Side-chain swaps in an antibody against a DsrE/DsrF-like protein

The target was a DsrE/DsrF-like family protein: MMGKLFVVATYGADDPNRATLAFLAAKAAKENGDDVELFLMNDAVLLAREGVAKNIQGVGLAPFPELLEILQILEVPILICKPCAEARGMTEEDLVEGAEMSGMYDLAEKAVESSVLSI

The starting antibody Fv, numbered sequentially along each chain, was: VH: QVQLQQSRAELARPGASVKMSCKASGYSRNLRFVQWVKQRPGQALEWIGYIGVKKGYTKNNQKFKDKATLTADKSSSTAYMQLSSLTSDDSAVYYCARTGRERMYWGQGTTLTVSS VL: DIVLTQSPAILSVTPGDSVSLSCRASQSVKFMLHWYQQRSHESPRLLITYASRLASGIPSRFSGNGSGTDFTLNINSVETEDFGMYFCQQLMDLPLTFGGGTKLEIK

Here is the predicted structure of the unmutated complex.
């Protein structure tokens, strides 16, 4: 039976392990045949900024750029908190392939419809 | 509806190069990731690689590393594939495709014939 | 590369028969397996995602099961439009390889 997982990530370069674990959880959900979406907020929005992923390396974890790549190829939605991104000087043009701006109404709607994992 | 329109059939000689295209059309969102697939007559599908149309990121199947070059033009929402040093083994239908969650959008295919 | 082996290569049936097509992976792909149908002179058509999820618009006579290395596509009561080629594809690792295909043909 297919499940639906909504992963809310709040850490970026400020905690590379948690940033990586959020994406690992999304990948694992796909491997198990579940639907998954990622929502990046707070410092995690920077993970979707072009050029940032290469600098993210957790201790004892898979390289973050590899995780981002496979999730992009699988077209896992990567939604970005727009106010969080704007506060950090990001624009739509700064986003990696497959990431798009979103907001708190979309977060709330998807969270109500899913099993939520916040990291 | 998203439609992927591929360029017309190509006839080429051994040793030449060809460049084929895959353009998104219709009232849908921008083309994001385009995958390329080869199919020789009566044969299985072979995955060639992908390209992100906005940023130009690519990854090729190692088998096609020196054969296929993937490029894109985000302003026209068009992906391109160039095949070089053609041989008769390159004669095939080439598809572009975009994977969605519940649906995969396939182009109609471009037939390449390489004849001596 | 992960190798997908499909069997049988050719399956000859009469409309109304129920059939099962096999796809075996050289290493575990968990549930990361799609099934496609390709009728003559057409582009492939997605049938099943993630081993068992029916794709949008696909008739319920199609179903899939399996995980890890052994996967089955089932067609309950084959219809005339079902004849053609069937391919599996794994999405676990790059390159995203396809199986060699099973031809479903009329007896």
């Amino acid at each position: 039976m297919m499940g639906k997982l909504f992963v809310v990530a709040t850490y970026g370069a400020d905690d590379p392990n948690r940033a990586t674990l959020a994406f690992l959880a999304a990948k694992a959900a796909k491997e198990n045949g579940d639907d998954v979406e990622l929502f990046l907020m707070n410092d995690a929005v920077l993970l979707a900024r072009e050029g940032v992923a290469k600098n993210i390396q957790g201790v004892g974890l898979a390289p973050f750029p590899e995780l981002l790549e496979i999730l992009q190829i699988l077209e896992v939605p990567i939604l970005i908190c727009k106010p969080c991104a704007e506060a950090r000087g990001m624009t739509e043009e700064d986003l990696v392939e497959g990431a798009e701006m979103s907001g708190m109404y979309d977060l709330a709607e998807k969270a109500v419809e899913s099993s939520v994992l916040s990291i | 509806q998203v439609q992927l329109q591929q360029s017309r059939a190509e006839l080429a000689r051994p040793g030449a190069s060809v460049k084929m295209s895959c353009k998104a059309s219709g009232y849908s969102r921008n083309l994001r990731f385009v995958q390329w697939v080869k199919q020789r007559p009566g044969q299985a599908l072979e995955w060639i690689g992908y390209i992100g149309v906005k940023k130009g990121y690519t990854k090729n199947n190692q088998k096609f590393k020196d054969k296929a070059t993937l490029t894109a033009d985000k302003s026209s929402s068009t992906a391109y594939m160039q095949l070089s040093s053609l041989t008769s083994d390159d004669s095939a239908v080439y598809y572009c495709a975009r994977t969605g969650r519940e649906r995969m959008y396939w182009g109609q295919g471009t037939t390449l014939t390489v004849s001596s | 590369d992960i190798v997908l082996t499909q069997s049988p290569a050719i399956l000859s049936v009469t409309p109304g028969d129920s059939v099962s097509l096999s796809c075996r992976a050289s290493q575990s792909v968990k549930f990361m397996l799609h099934w496609y149908q390709q009728r003559s002179h057409e582009s492939p058509r997605l049938l099943i995602t993630y081993a068992s999820r029916l794709a949008s618009g696909i008739p319920s006579r199609f179903s899939g099961n399996g995980s890890g290395t052994d996967f089955t596509l089932n067609i309950n009561s084959v219809e005339t439009e079902d004849f053609g080629m069937y391919f599996c594809q794994q999405l676990m690792d790059l390159p995203l390889t396809f199986g060699g295909g099973t031809k479903l043909e009329i007896k």

All structures and binding effects described here were predicted by computation rather than measured in a laboratory.

The first variant put arginine, valine and tryptophan in place of heavy Gly52, Gly56 and Tyr57, which all grazed target Glu97, and valine in place of light Met92, which lay against target Glu31. It was predicted to weaken binding greatly, so the start remained the reference. The model could not place it reliably, perhaps because the enlarged CDR-H2 loop no longer fit.

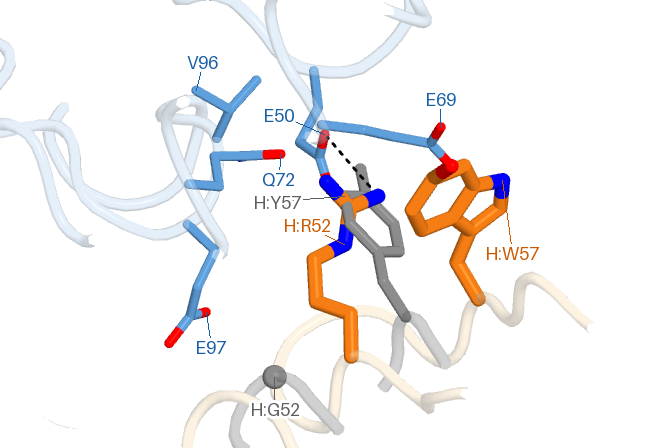
Swaps at heavy Gly52 and Tyr57 near target Gln72 and Glu97, with old side chains gray, new ones orange and target residues blue. Each close-up shows one of several predicted models, with close polar atoms joined by dashes; a bond that most other predictions lack is treated as absent in the text.

Next came lysine in place of heavy Leu31, valine for heavy Phe33, and glutamine for heavy Tyr57 and Glu102. Phe33 had rested on target Gln72 and Glu97, while Leu31 and Glu102 had no lasting contacts. Far more likely to bind, by the model, this became the reference. Lys31 formed a salt bridge with target Glu100, Gln57 hydrogen-bonded to target Gln72, and Gln102 met target Met2. Val33 touched only lightly. Adding positive charge and removing negative charge plausibly suited this acidic surface.

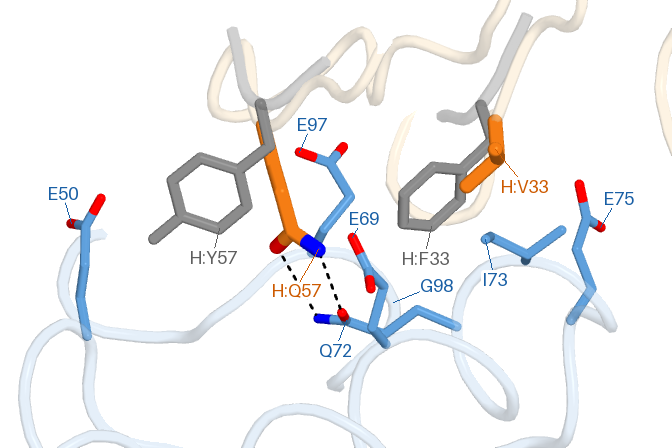
Swaps at heavy Phe33 and Tyr57 beside target Gln72, Ile73 and Glu97.

Threonine in place of heavy Gly52 came with arginine, proline and isoleucine for light Lys30, Arg53 and Leu91. Those light residues had touched target Glu31, Met2 and Gly33, and Leu74, respectively. Predicted binding weakened sharply. Arg30 lacked the old salt bridge to target Glu31, and Pro53 could not donate a hydrogen bond to target Gly33. Heavy-chain salt bridges also vanished, suggesting a wider shift.

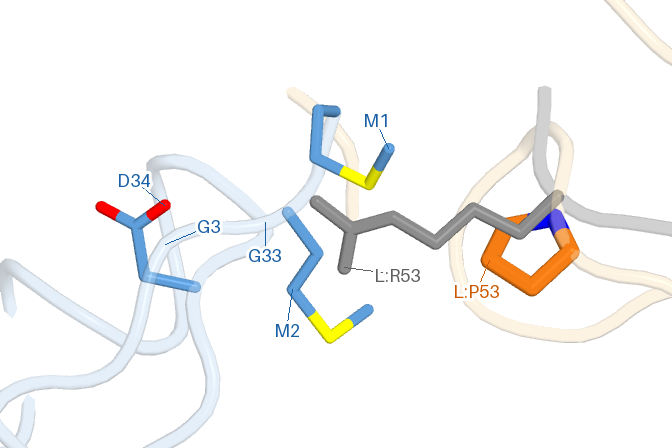
Proline in place of light Arg53 near target Met2 and Gly33.

Another variant carried aspartate in place of heavy Tyr50, arginine for heavy Gln57, asparagine for heavy Thr99 and threonine for light Tyr50. The old residues had engaged target Glu69 and Ile73, Gln72, Leu74, and Lys30 and Gly33, respectively. It was much less likely to bind, by the model, and had no dependable placement. Aspartate may have been repelled by target Glu69.

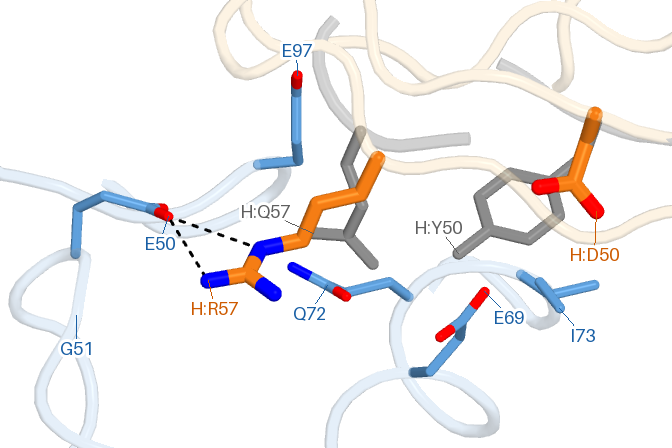
Swaps at heavy Tyr50 and Gln57 near target Glu69, Gln72 and Ile73.

Asparagine in place of heavy Gly52 was paired with lysine for heavy Gly100, which had brushed target Leu74 and Glu75. The pair was predicted to weaken binding severely, leaving the complex uncertain. Either loop may have needed glycine's small size or backbone freedom.

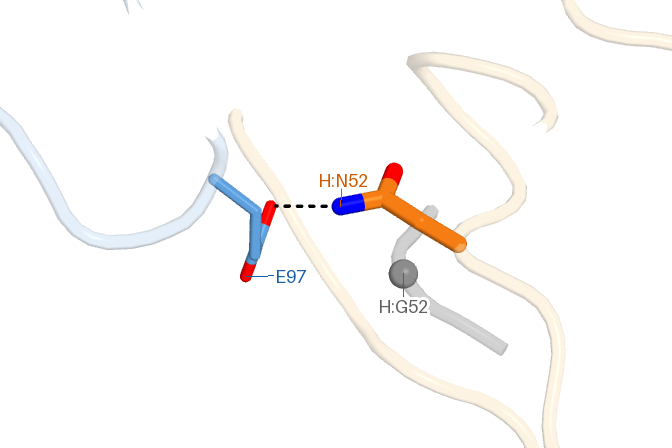
Asparagine in place of heavy Gly52 beside target Glu97.

Leucine then went in place of heavy Val33 and Lys59, asparagine replaced heavy Gly100, and phenylalanine replaced light Arg53. Lys59 had formed a salt bridge with target Glu69. The model rated binding far less likely. Leu33 gained contact with target Gln72, Ile73 and Glu97, but Leu59 lost the salt bridge and Phe53 the hydrogen bond to target Gly33. Extra nonpolar contact apparently did not compensate.

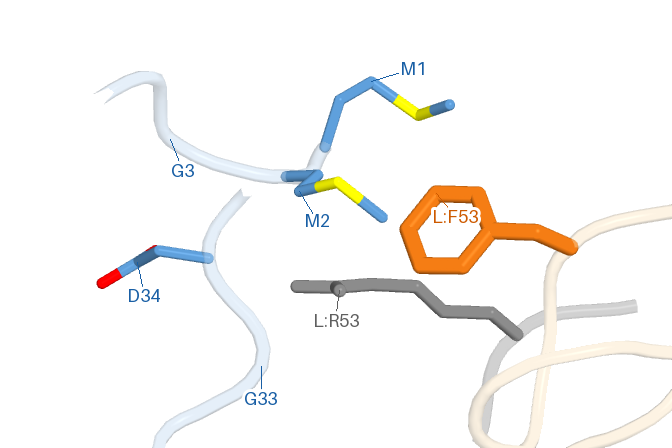
Phenylalanine in place of light Arg53 near target Met2 and Gly33.

The next swaps were alanine in place of heavy Thr99, lysine for light Phe31 and histidine for light Arg53. Phe31 had touched target Asn32 and made a backbone hydrogen bond with target Glu31. Together they were predicted to strengthen binding, and became the reference. Ala99 lay against target Glu75, Lys31 kept its predecessor's contacts, and His53 still bonded to target Gly33. The contacts did not explain the gain.

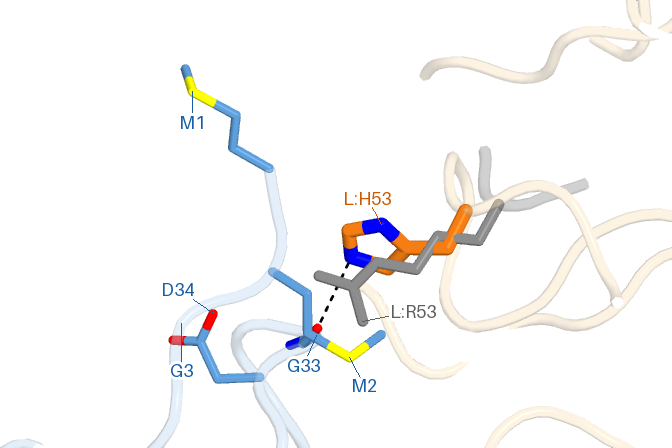
Histidine in place of light Arg53 near target Met2 and Gly33.

Alanine in place of heavy Arg32, by then only skimming target Glu75 and Glu97, accompanied aspartate for light Lys30, the salt-bridge partner of target Glu31. This variant was more likely to bind, by the model, and took over as reference. Asp30 paired with target Lys27, despite sitting near the like-charged Glu31. Heavy Val33 and Gln35 gained contacts with target Glu75 and Ile73, so the smaller Ala32 may have let CDR-H1 settle closer.

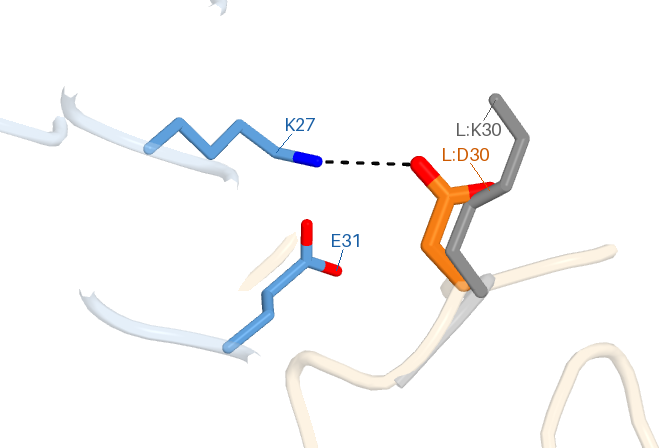
Aspartate in place of light Lys30 near target Lys27 and Glu31, with the old binder laid onto the new pose.

Glycine in place of light His53, now bonded to the backbone of target Glu31 through Gly33, came with isoleucine for light Leu94, which touched target Glu69, Ile70 and Ile73. Predicted binding was essentially unchanged, and the reference stayed. Gly53 lost the histidine's contacts, while Ile94 still reached Glu69 and Ile73. Those hydrogen bonds were perhaps dispensable.

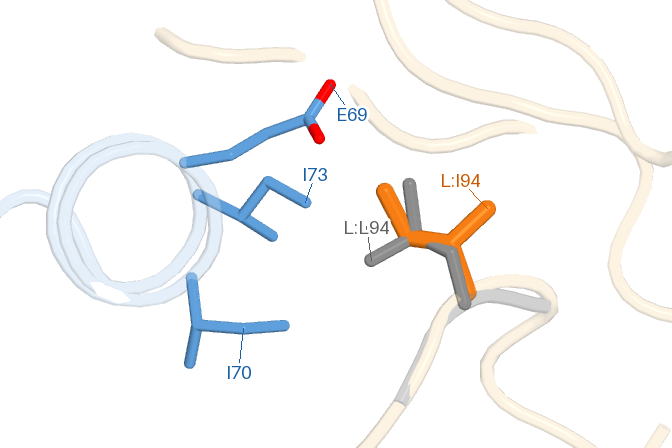
Isoleucine in place of light Leu94 beside target Glu69, Ile70 and Ile73.

Arginine and tyrosine went in place of heavy Gly52 and Val53, both at the edge of target Glu97, and glutamine replaced heavy Arg101, which bridged to target Asp35 and Glu37. The set was predicted to weaken binding. Arg52 and Tyr53 hydrogen-bonded to target Glu97, and Gln101 to target Lys30 and Val36. These bonds probably could not repay the salt bridges lost by Arg101 and neighboring heavy Lys55.

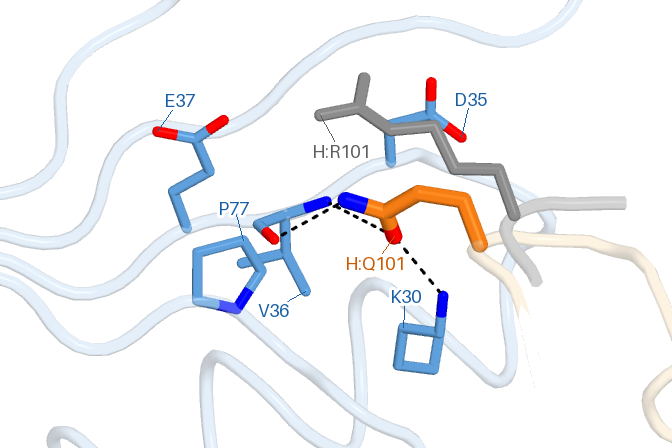
Glutamine in place of heavy Arg101 near target Lys30, Asp35 and Glu37.

A further variant had valine in place of heavy Lys31, glutamine for heavy Tyr50, aspartate for heavy Gly52 and asparagine for heavy Lys55. The lysines had paired with target Glu100 and Glu50, and Lys55 also bonded to the backbone of target Glu93 and Leu95. Binding became far less likely, by the model, with no trustworthy arrangement. Removing lysines while adding an acid probably worked against the target's glutamates.

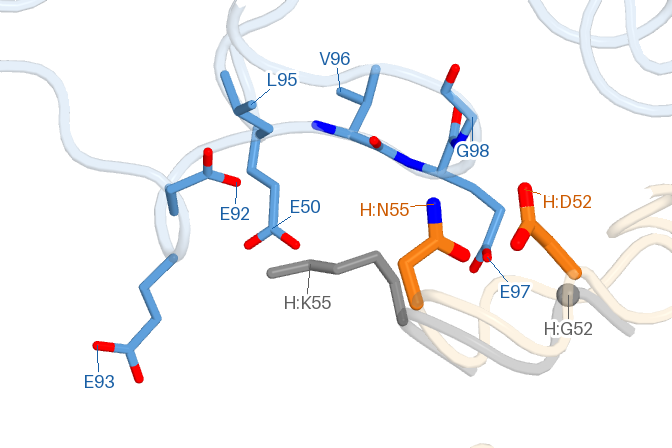
Swaps at heavy Lys55 and Gly52 near target Glu50 and Glu97, with the variant laid onto the earlier design's pose.

Arginine in place of heavy Lys55 and Lys59, partners of target Glu50 and Glu69, came with aspartate for light Tyr50, which lay across target Lys30 and Glu31. This was predicted to weaken binding. Both arginines kept the salt bridges and Asp50 paired with target Lys30, but light Lys31 lost its backbone bond to target Glu31. The missing aromatic ring was a plausible cause.

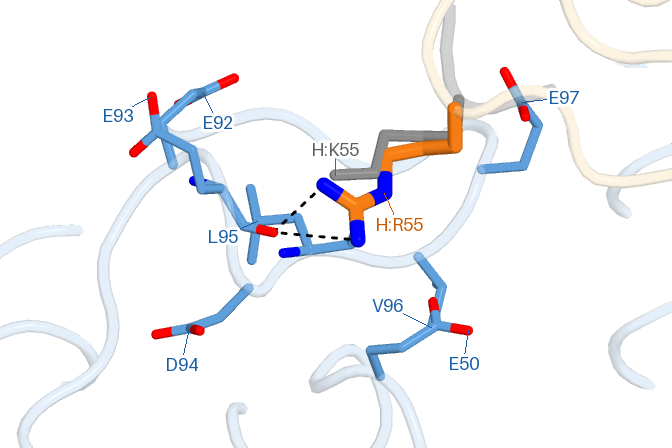
Arginine in place of heavy Lys55 near target Glu50, Glu93 and Leu95.

Asparagine in place of heavy Ala32, which grazed target Glu75, was combined with valine for light Tyr50. The result was less likely to bind, by the model. Asn32 added no contact, and Val50 reached target Glu31 but not Lys30. Light Asp30 and Lys31 lost their bonds, hinting that the tyrosine had steadied CDR-L1.

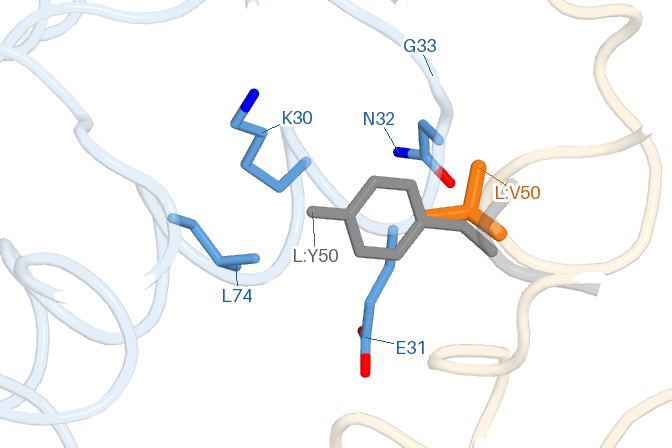
Valine in place of light Tyr50 beside target Lys30 and Glu31.

The same positions then received tyrosine in place of heavy Ala32 and glutamine for light Tyr50. Here the predicted weakening was large. Tyr32 hardly engaged the target. Gln50 hydrogen-bonded to the backbone of target Lys30, yet the same CDR-L1 bonds disappeared, again suggesting a supporting role for the ring.

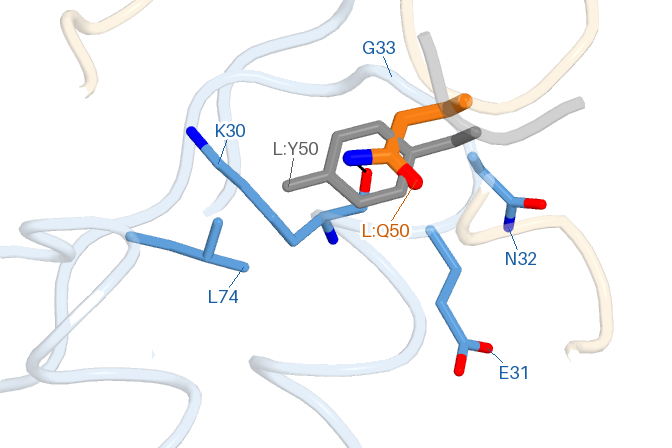
Glutamine in place of light Tyr50 near target Lys30, Glu31 and Gly33.

Asparagine in place of heavy Gly52 returned alongside arginine for heavy Lys54, which had hydrogen-bonded to target Glu97 and Ala99. The model made binding much less likely and found no convincing fit. Asn52 was the likelier cause, given its earlier showing, though it was never tested alone.

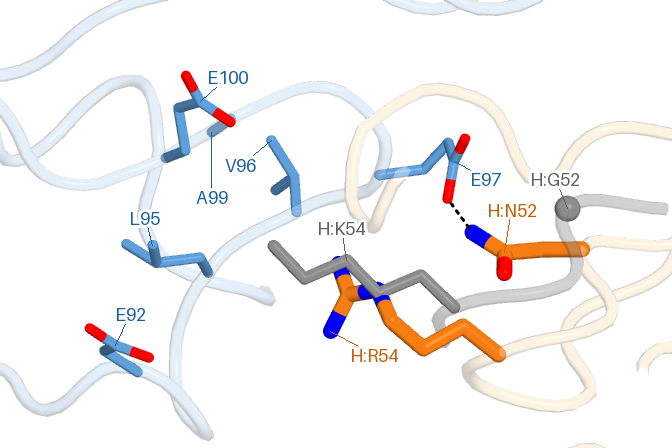
Swaps at heavy Lys54 and Gly52 near target Glu97, Ala99 and Glu100.

Phenylalanine in place of heavy Tyr50, which bonded to target Glu69, joined threonine for heavy Gly52 and isoleucine for heavy Ala99, now against target Leu74. These swaps were predicted to weaken binding. Phe50 kept target Ile73 but, lacking a hydroxyl, lost Glu69, and Ile99 made only faint contact. Thr52 bonded to target Glu97 while heavy Lys54 lost its hydrogen bonds, possibly through loop distortion.

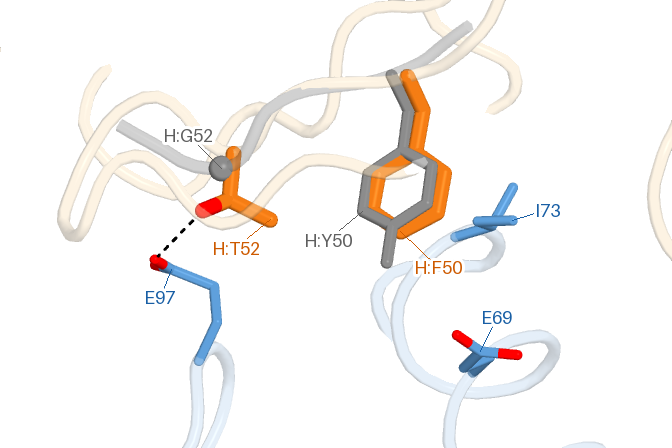
Swaps at heavy Tyr50 and Gly52 near target Glu69, Ile73 and Glu97.

The best design was therefore the reference that introduced heavy Ala32 and light Asp30. It retained heavy Lys31, Val33, Gln57, Ala99 and Gln102 and light Lys31 and His53. It was far more likely to bind than the start, by the model, with a confidently predicted interface.

Its sequence was: VH: QVQLQQSRAELARPGASVKMSCKASGYSRNKAVVQWVKQRPGQALEWIGYIGVKKGQTKNNQKFKDKATLTADKSSSTAYMQLSSLTSDDSAVYYCARAGRQRMYWGQGTTLTVSS VL: DIVLTQSPAILSVTPGDSVSLSCRASQSVDKMLHWYQQRSHESPRLLITYASHLASGIPSRFSGNGSGTDFTLNINSVETEDFGMYFCQQLMDLPLTFGGGTKLEIK

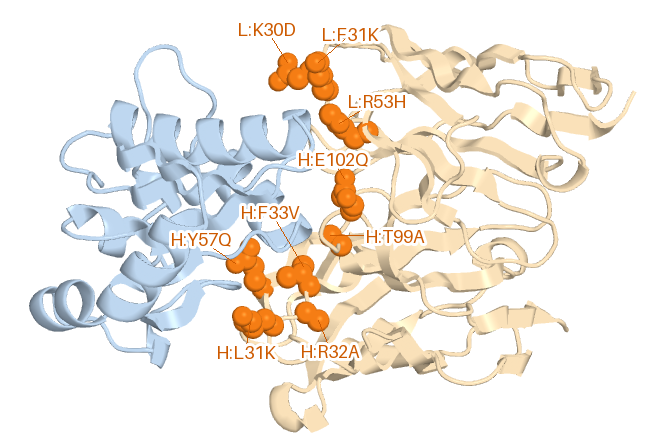
The final complex, with the target pale blue, the binder pale orange and side chains differing from the start as orange spheres.

The predictions favored positive side chains facing the target's acids: heavy Lys31, Lys55, Lys59, Arg98 and Arg101 opposite target Glu100, Glu50, Glu69, Glu75 and the Asp35–Glu37 pair, respectively. Target Lys27 accommodated an acid at light 30. The models also preferred tyrosine at position 50 of both chains, hydrogen bonds from heavy Lys54 through Gln57 around target Glu97, small residues at heavy 32, 33 and 99, and an aliphatic side chain at light 94 against target Ile73.

The swaps to avoid, by these predictions, were those replacing heavy Gly52, heavy Gly100 or either Tyr50, or stripping away the heavy chain's salt bridges. Since swaps always came in groups, these remained patterns rather than isolated effects.